# Side-chain changes in a nanobody directed at a Clostridium LexA-domain protein

A tyrosine, set on a helix among aspartates and arginines, is the most distinctive residue of the site examined here. It belongs to a LexA repressor DNA-binding domain-containing protein from Clostridium, and the binder is a nanobody.

Target sequence: MEKPKLVETAHAILNYIDSYTLEYGYSPTIREIGKAIGLKSTAAVYKHIQRLIRDGYLYKNHTCPRTLVVNKNPNDLLRDFLYRNDFRYKVENSKIIIDLK

Starting nanobody: QVQLQESGGGLVQPGGSLRLSCAASGSTIIGYEMGWYRQAPGKQRELVAAINVIGVTTYADSVKGRFTISRDNAKNTVYLQMNSLKPEDTAVYYCTADSYLLYLRYWGQGTQVTVSS

Predicted structure:
Amino acid sequence: MEKPKLVETAHAILNYIDSYTLEYGYSPTIREIGKAIGLKSTAAVYKHIQRLIRDGYLYKNHTCPRTLVVNKNPNDLLRDFLYRNDFRYKVENSKIIIDLK
Amino acid sequence: QVQLQESGGGLVQPGGSLRLSCAASGSTIIGYEMGWYRQAPGKQRELVAAINVIGVTTYADSVKGRFTISRDNAKNTVYLQMNSLKPEDTAVYYCTADSYLLYLRYWGQGTQVTVSS
């Protein structure tokens, strides 16, 4: 599954969940997601969430509220750190090559 | 694809104020961390301010208390209010839209800010 194929709404939902969880230590609710991204229907938000879970972008850690988790493998976490800290890097043949600062 | 267009730059006296705007097109900014970078001649480009998708802000130490970043998702626009401007704030200011989930950063063309008597 290639990340550049995410539809705009799905991309916004994932970034919102990720940033919210980083700031507060727990995930947003379906209602909070809908408000943030401008979807009035909680059913529509839920449908996007279920699709993201099916496609492996999210999982629900528990049946309780606020347990949505964005799936990040170790490579995603490393690339996120490099990107957020303005490192130059490239990906070749399953390797990440980093220009040190 | 996100296209970013900065405006509001110009010449201002020390102690003055400017408000930069960054209008986005091609996509909504809702899912992006938005930011402002600046580059003075002969210097490296530096982060000035950023605002993430939930509204948390970050500022360079040199501008804290003087600059304010904000976002208006409904207008698809990001602002940088610059107060108490100093000659060292002279630079080209660039708007950015970042998605670390997609490993993408988009840049505007830049707007010149000059602080001089």

All structures and outcomes below are computed, and none has been checked by experiment. Residues are numbered sequentially, not by an antibody scheme. Every change is made in the nanobody, and each design is compared with the template, the best sequence so far.

## Design 1: E33->Y, L104->D, R105->P

E33 in CDR1 has no stable contact. In CDR3, the backbone of L104 hydrogen-bonds to target Y83, while R105 lies against that ring and forms a salt bridge with target D86. The variant's predicted hold is far looser, and no reliable complex emerges. Proline may distort the loop, but the three changes cannot be separated.

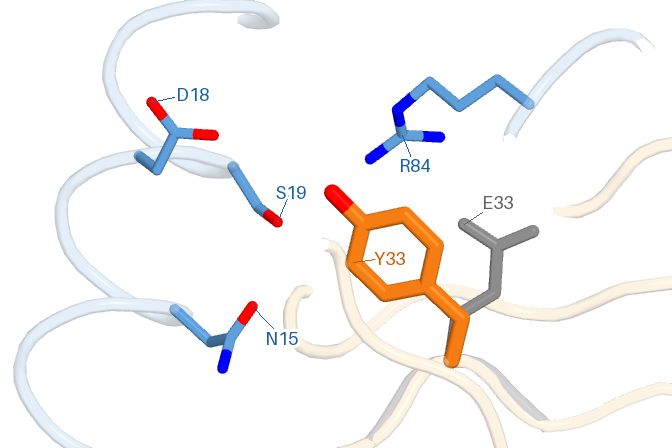
E33->Y, laid onto the earlier pose near target N15, D18, S19 and R84, with the old side chain gray, the new one orange and target residues blue. The close-ups each come from a single predicted structure, whose polar contacts are dashed; only those that persist from model to model count as bonds in the text.

## Design 2: I54->D

I54 in CDR2 rests against target Y16, S19, Y20 and E23. The change greatly weakens predicted binding and leaves the nanobody without a credible placement. Aspartate probably fails by removing nonpolar surface from the tyrosines and bringing negative charge toward E23.

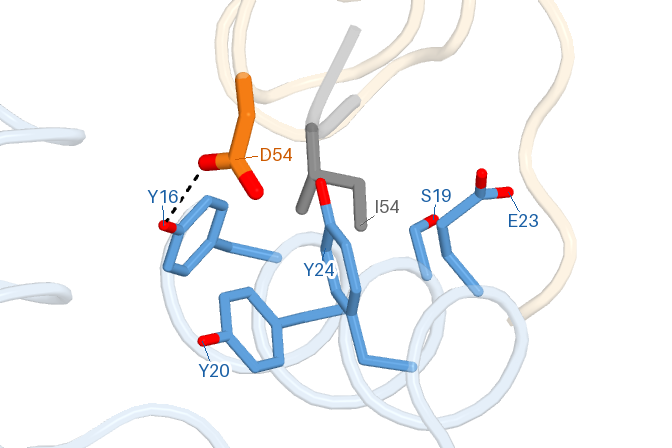
I54->D among target Y16, S19, Y20, E23 and Y24.

## Design 3: T28->S, D98->R, Y100->R

T28 in CDR1 touches target E8 and bonds to it through the backbone. In CDR3, D98 hydrogen-bonds to target Y83, and Y100 bonds to target D18 while contacting D80, Y83 and R84. Modelled binding improves, and this design becomes the template.

S28 keeps the backbone bond, and R98 finds no lasting partner. R100 forms salt bridges with target D18 and D80, although the like charges of K72 and R79 lie close. These bridges plausibly help, but no change is tested alone.

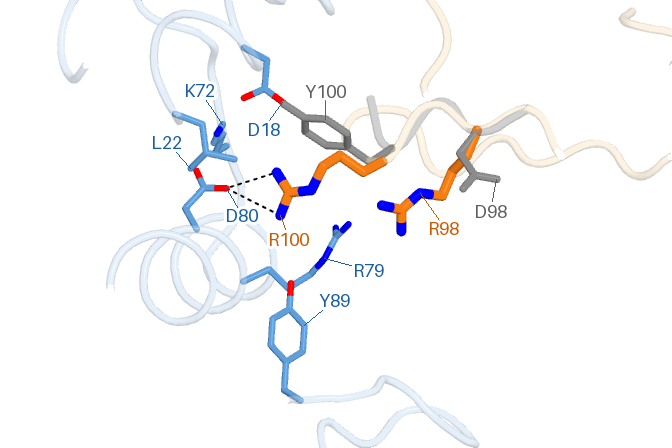
Y100->R and D98->R near target D18, K72, R79 and D80, with the old binder laid onto the new pose.

## Design 4: R98->Y, R100->W

Here the unpartnered R98 and the salt-bridging R100 both give way to aromatic residues. In predicted binding the variant is improved, and both changes are carried forward.

The pose shifts. Y98 hydrogen-bonds to target D80 and lies against Y83 and R84. W100 bonds to target N15 and D18 and also contacts V70, K72, D76 and D80, while binder E33 gains a salt bridge with target R84. Neutral rings with hydrogen-bond donors may suit this surface of mixed charge better than arginines do.

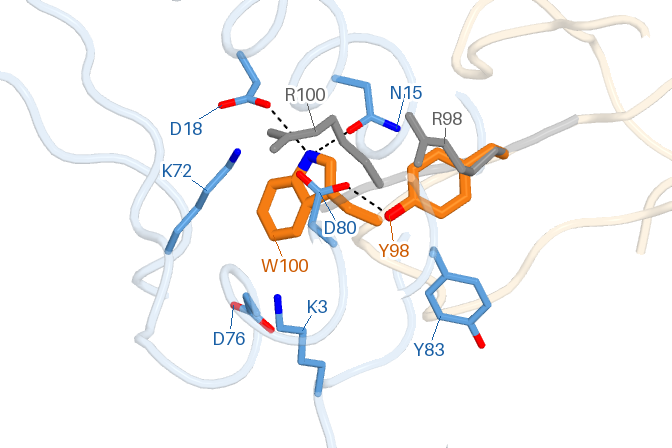
R100->W and R98->Y near target N15, D18, K72, D80 and Y83, with the old binder laid onto the new pose.

## Design 5: G31->W, Y103->K

The backbone of G31 in CDR1 bonds to target N15. Y103 in CDR3 hydrogen-bonds to target D76, lies against R79 and makes a backbone bond to Y83. Against the template, the computed hold is much looser, with no trustworthy pose. Tryptophan may not fit where glycine sat, and lysine may be repelled by R79; either could be responsible.

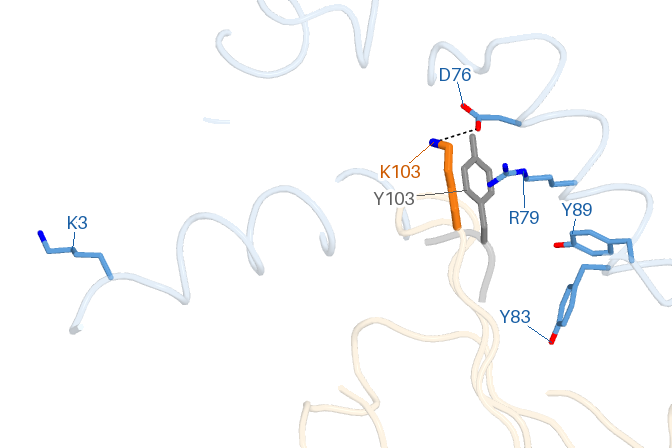
Y103->K near target K3, D76, R79 and Y83.

## Design 6: S28->G, Y103->N

S28 holds target E8 through its backbone, and Y103 spans target D76, R79 and Y83. Together the changes weaken predicted binding. G28 preserves the E8 bond. N103 still touches R79 and bonds to target Y89, but loses D76 and Y83, which makes it the likelier cause.

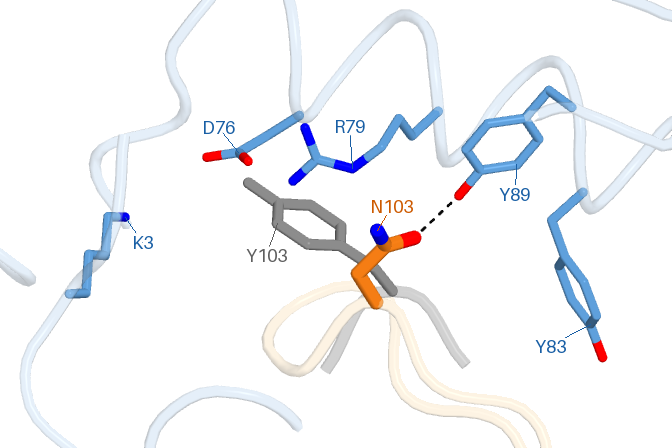
Y103->N near target D76, R79, Y83 and Y89.

## Design 7: L101->W

L101 in CDR3 lies against target H11, L14 and N15. Computed binding improves over the template, which now takes on W101. The indole keeps H11 and L14, extends to target K3, P4, L6 and Y57, and hydrogen-bonds to the P4 backbone. It apparently fills a largely nonpolar recess that leucine only partly occupies.

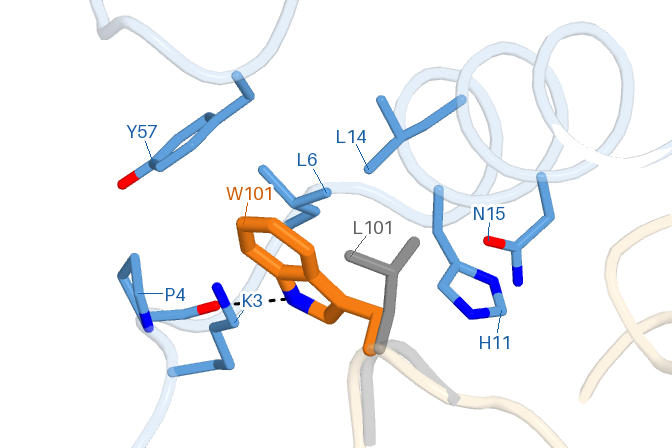
L101->W among target K3, P4, L6, H11, L14 and Y57.

## Design 8: Y32->F, Y103->F

Y32 in CDR1 contacts target H11, and Y103 now touches target K3 as well as D76, R79 and Y83. Each loses only its hydroxyl. The variant's modelled binding is severely impaired.

F32 still meets H11. F103 retains K3 and R79 but loses the bonds to D76 and Y83, and binder W101 loses target P4. The hydroxyl at 103 therefore seems important, though a contribution from position 32 cannot be excluded.

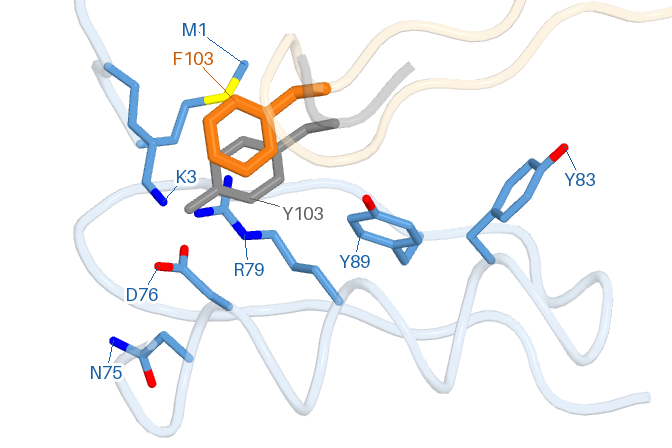
Y103->F near target K3, D76, R79 and Y83.

## Design 9: Y103->I

The same tyrosine, with its hydrogen bond to target D76, is now replaced alone. The predicted hold is far looser than the template's. I103 contacts target R79, D80 and Y83 and keeps the backbone bond, yet reaches neither K3 nor D76. Nonpolar contact appears insufficient, and every replacement tried at this position forfeits the D76 bond.

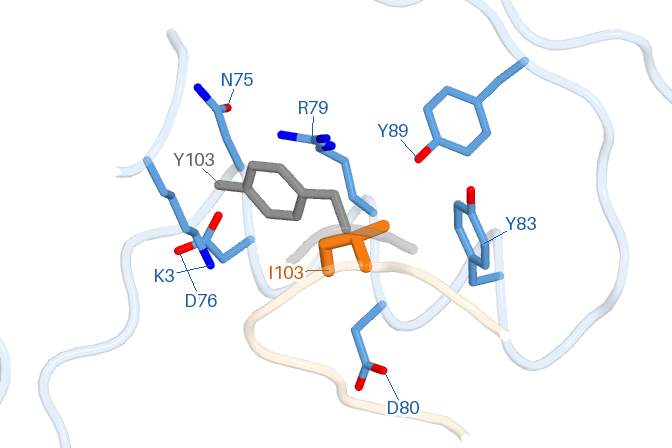
Y103->I near target K3, D76, R79, D80 and Y83.

## Design 10: Y32->P, Y98->T

Y32 touches target H11, while Y98 bonds to target D80 and lies against Y83 and R84. The pair sharply weakens expected binding, and the complex cannot be placed with confidence. Proline may reshape CDR1 and threonine is probably too short to replace the ring, but their shares are unknown.

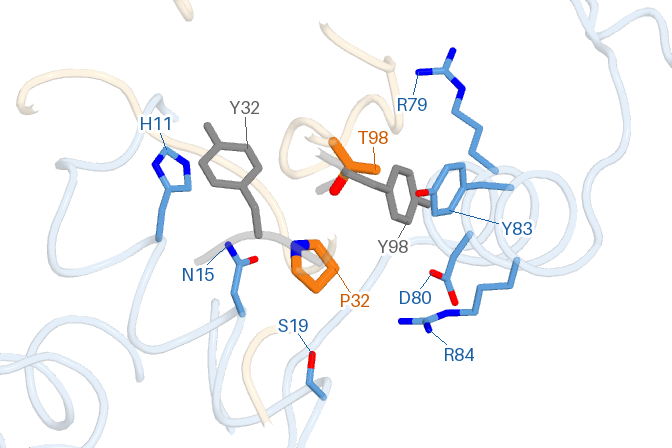
Y98->T and Y32->P near target H11, D80, Y83 and R84.

## Design 11: R105->Y

In the template, R105 lies along target Y83 and hydrogen-bonds to its backbone. Predicted binding deteriorates. Y105 keeps contact with Y83 but not the bond, and the backbone of binder Y103 also lets go of that residue. A ring seems to reproduce only the packing role of arginine.

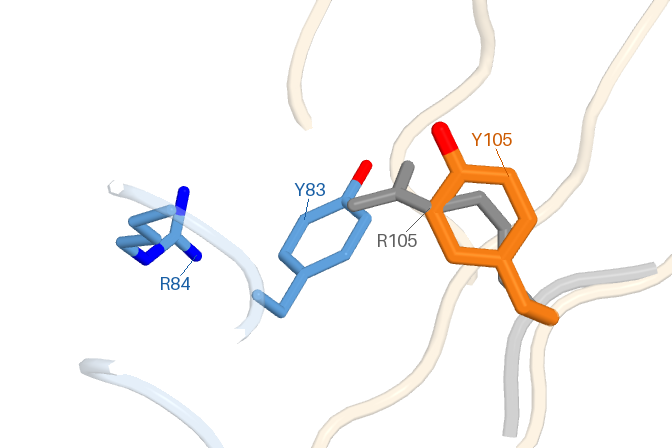
R105->Y beside target Y83 and R84.

## Design 12: I30->L

I30 in CDR1 touches target I37. In modelled binding the variant is essentially unchanged, and the template keeps isoleucine. L30 makes the same contact, suggesting that this nonpolar spot accepts either branching pattern.

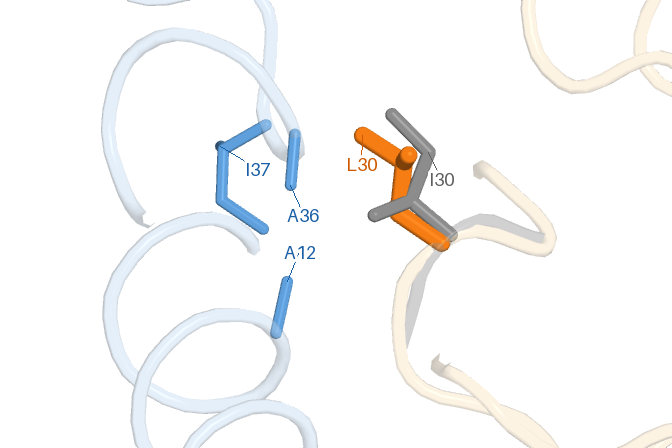
I30->L near target A12, A36 and I37.

## Design 13: S28->N, W101->L

S28 makes its backbone bond to target E8, and W101 stretches from target H11 and L14 to K3, P4, L6 and Y57. The variant's computed hold is looser. N28 adds a hydrogen bond to E8, but L101 gives up K3, P4 and Y57. This agrees with design 7 and points to the missing indole as the cause.

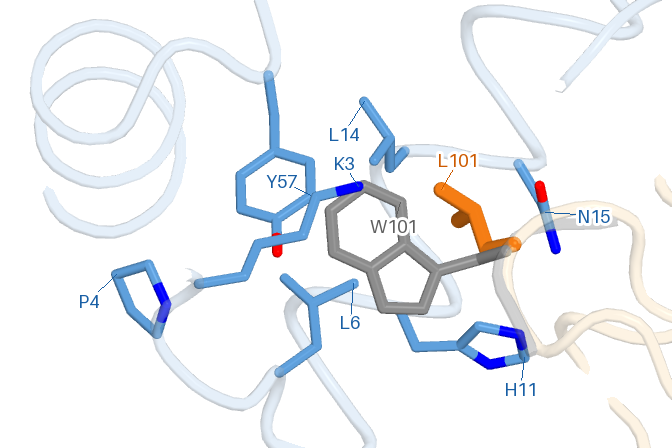
W101->L among target K3, P4, L6, H11, L14 and Y57.

## Design 14: Y98->F, Y103->Q

These tyrosines hydrogen-bond to target D80 and D76, respectively. Replacing both greatly weakens predicted binding. F98 keeps only target Y83, and Q103 merely grazes R79. Losing both bonds to the aspartates is a likely reason, although the changes are not separated.

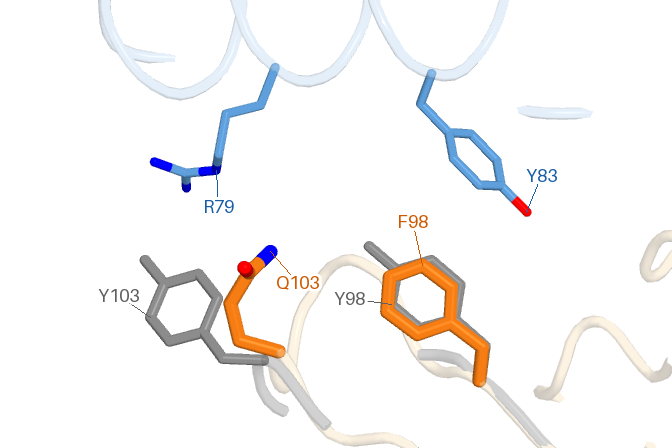
Y103->Q and Y98->F near target R79 and Y83, with the old binder laid onto the new pose.

## Design 15: R105->N

R105, which engages both the ring and the backbone of target Y83, is shortened to asparagine. Modelled binding deteriorates steeply. N105 has no persistent contact, and binder W101 loses target P4. Tyrosine at 105 retains the packing and costs less, so reach probably matters as well as hydrogen bonding.

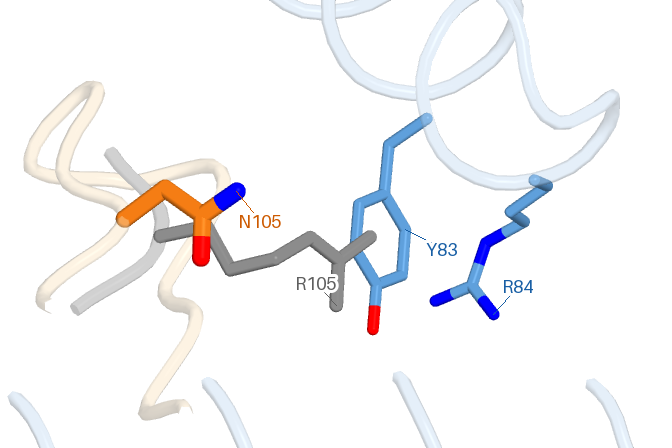
R105->N beside target Y83 and R84.

## Design 16: S28->L, E33->R, V53->T

S28 bonds to target E8, E33 pairs with target R84, and V53 in CDR2 rests against target N15 and Y16. The variant's predicted binding is heavily impaired.

L28 keeps the backbone bond, and T53 trades packing for hydrogen bonds to target S19 and the N15 backbone. R33 loses the salt bridge, and binder W100 no longer bonds to target D18. Charge reversal near R84 is a plausible cause, but it is not isolated.

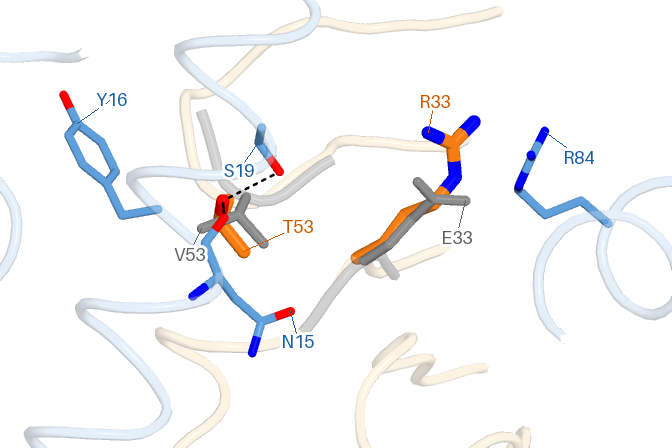
V53->T and E33->R near target N15, Y16, S19 and R84.

## The resulting nanobody

Design 7 is the best overall. It differs from the start by T28->S, D98->Y, Y100->W and L101->W, has a confidently modelled interface, and is predicted to bind far better.

Its sequence: QVQLQESGGGLVQPGGSLRLSCAASGSSIIGYEMGWYRQAPGKQRELVAAINVIGVTTYADSVKGRFTISRDNAKNTVYLQMNSLKPEDTAVYYCTAYSWWLYLRYWGQGTQVTVSS

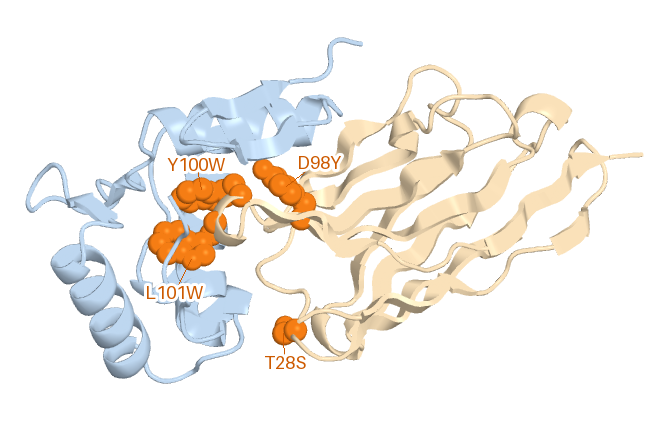
The final complex, with the target pale blue, the binder pale orange and the side chains that differ from the start as orange spheres.

## What the target asks of a binder

The predictions favor a CDR3 rich in aromatic side chains that also donate hydrogen bonds. Tryptophan at 101 fills the recess around target P4, L6, L14 and Y57, and tyrosine at 103 reaches target D76. Tyrosine at 98 and tryptophan at 100, supported only as a pair, engage target D80, N15 and D18. At 105, the long arginine is preferred against target Y83.

Outside CDR3, the models favor nonpolar isoleucine at 54, beside target Y16 and Y20, and accept isoleucine or leucine at 30. Position 28 keeps its backbone bond to target E8 with every side chain tried. Glutamate at 33 complements target R84, although its value is not tested alone.

The predictions argue against an acid at 54, a smaller residue at 101, and giving up Y103 or R105. Proline at 32 or 105, bulk at 31 and positive charge at 33 also warrant caution, though each appears only alongside other changes.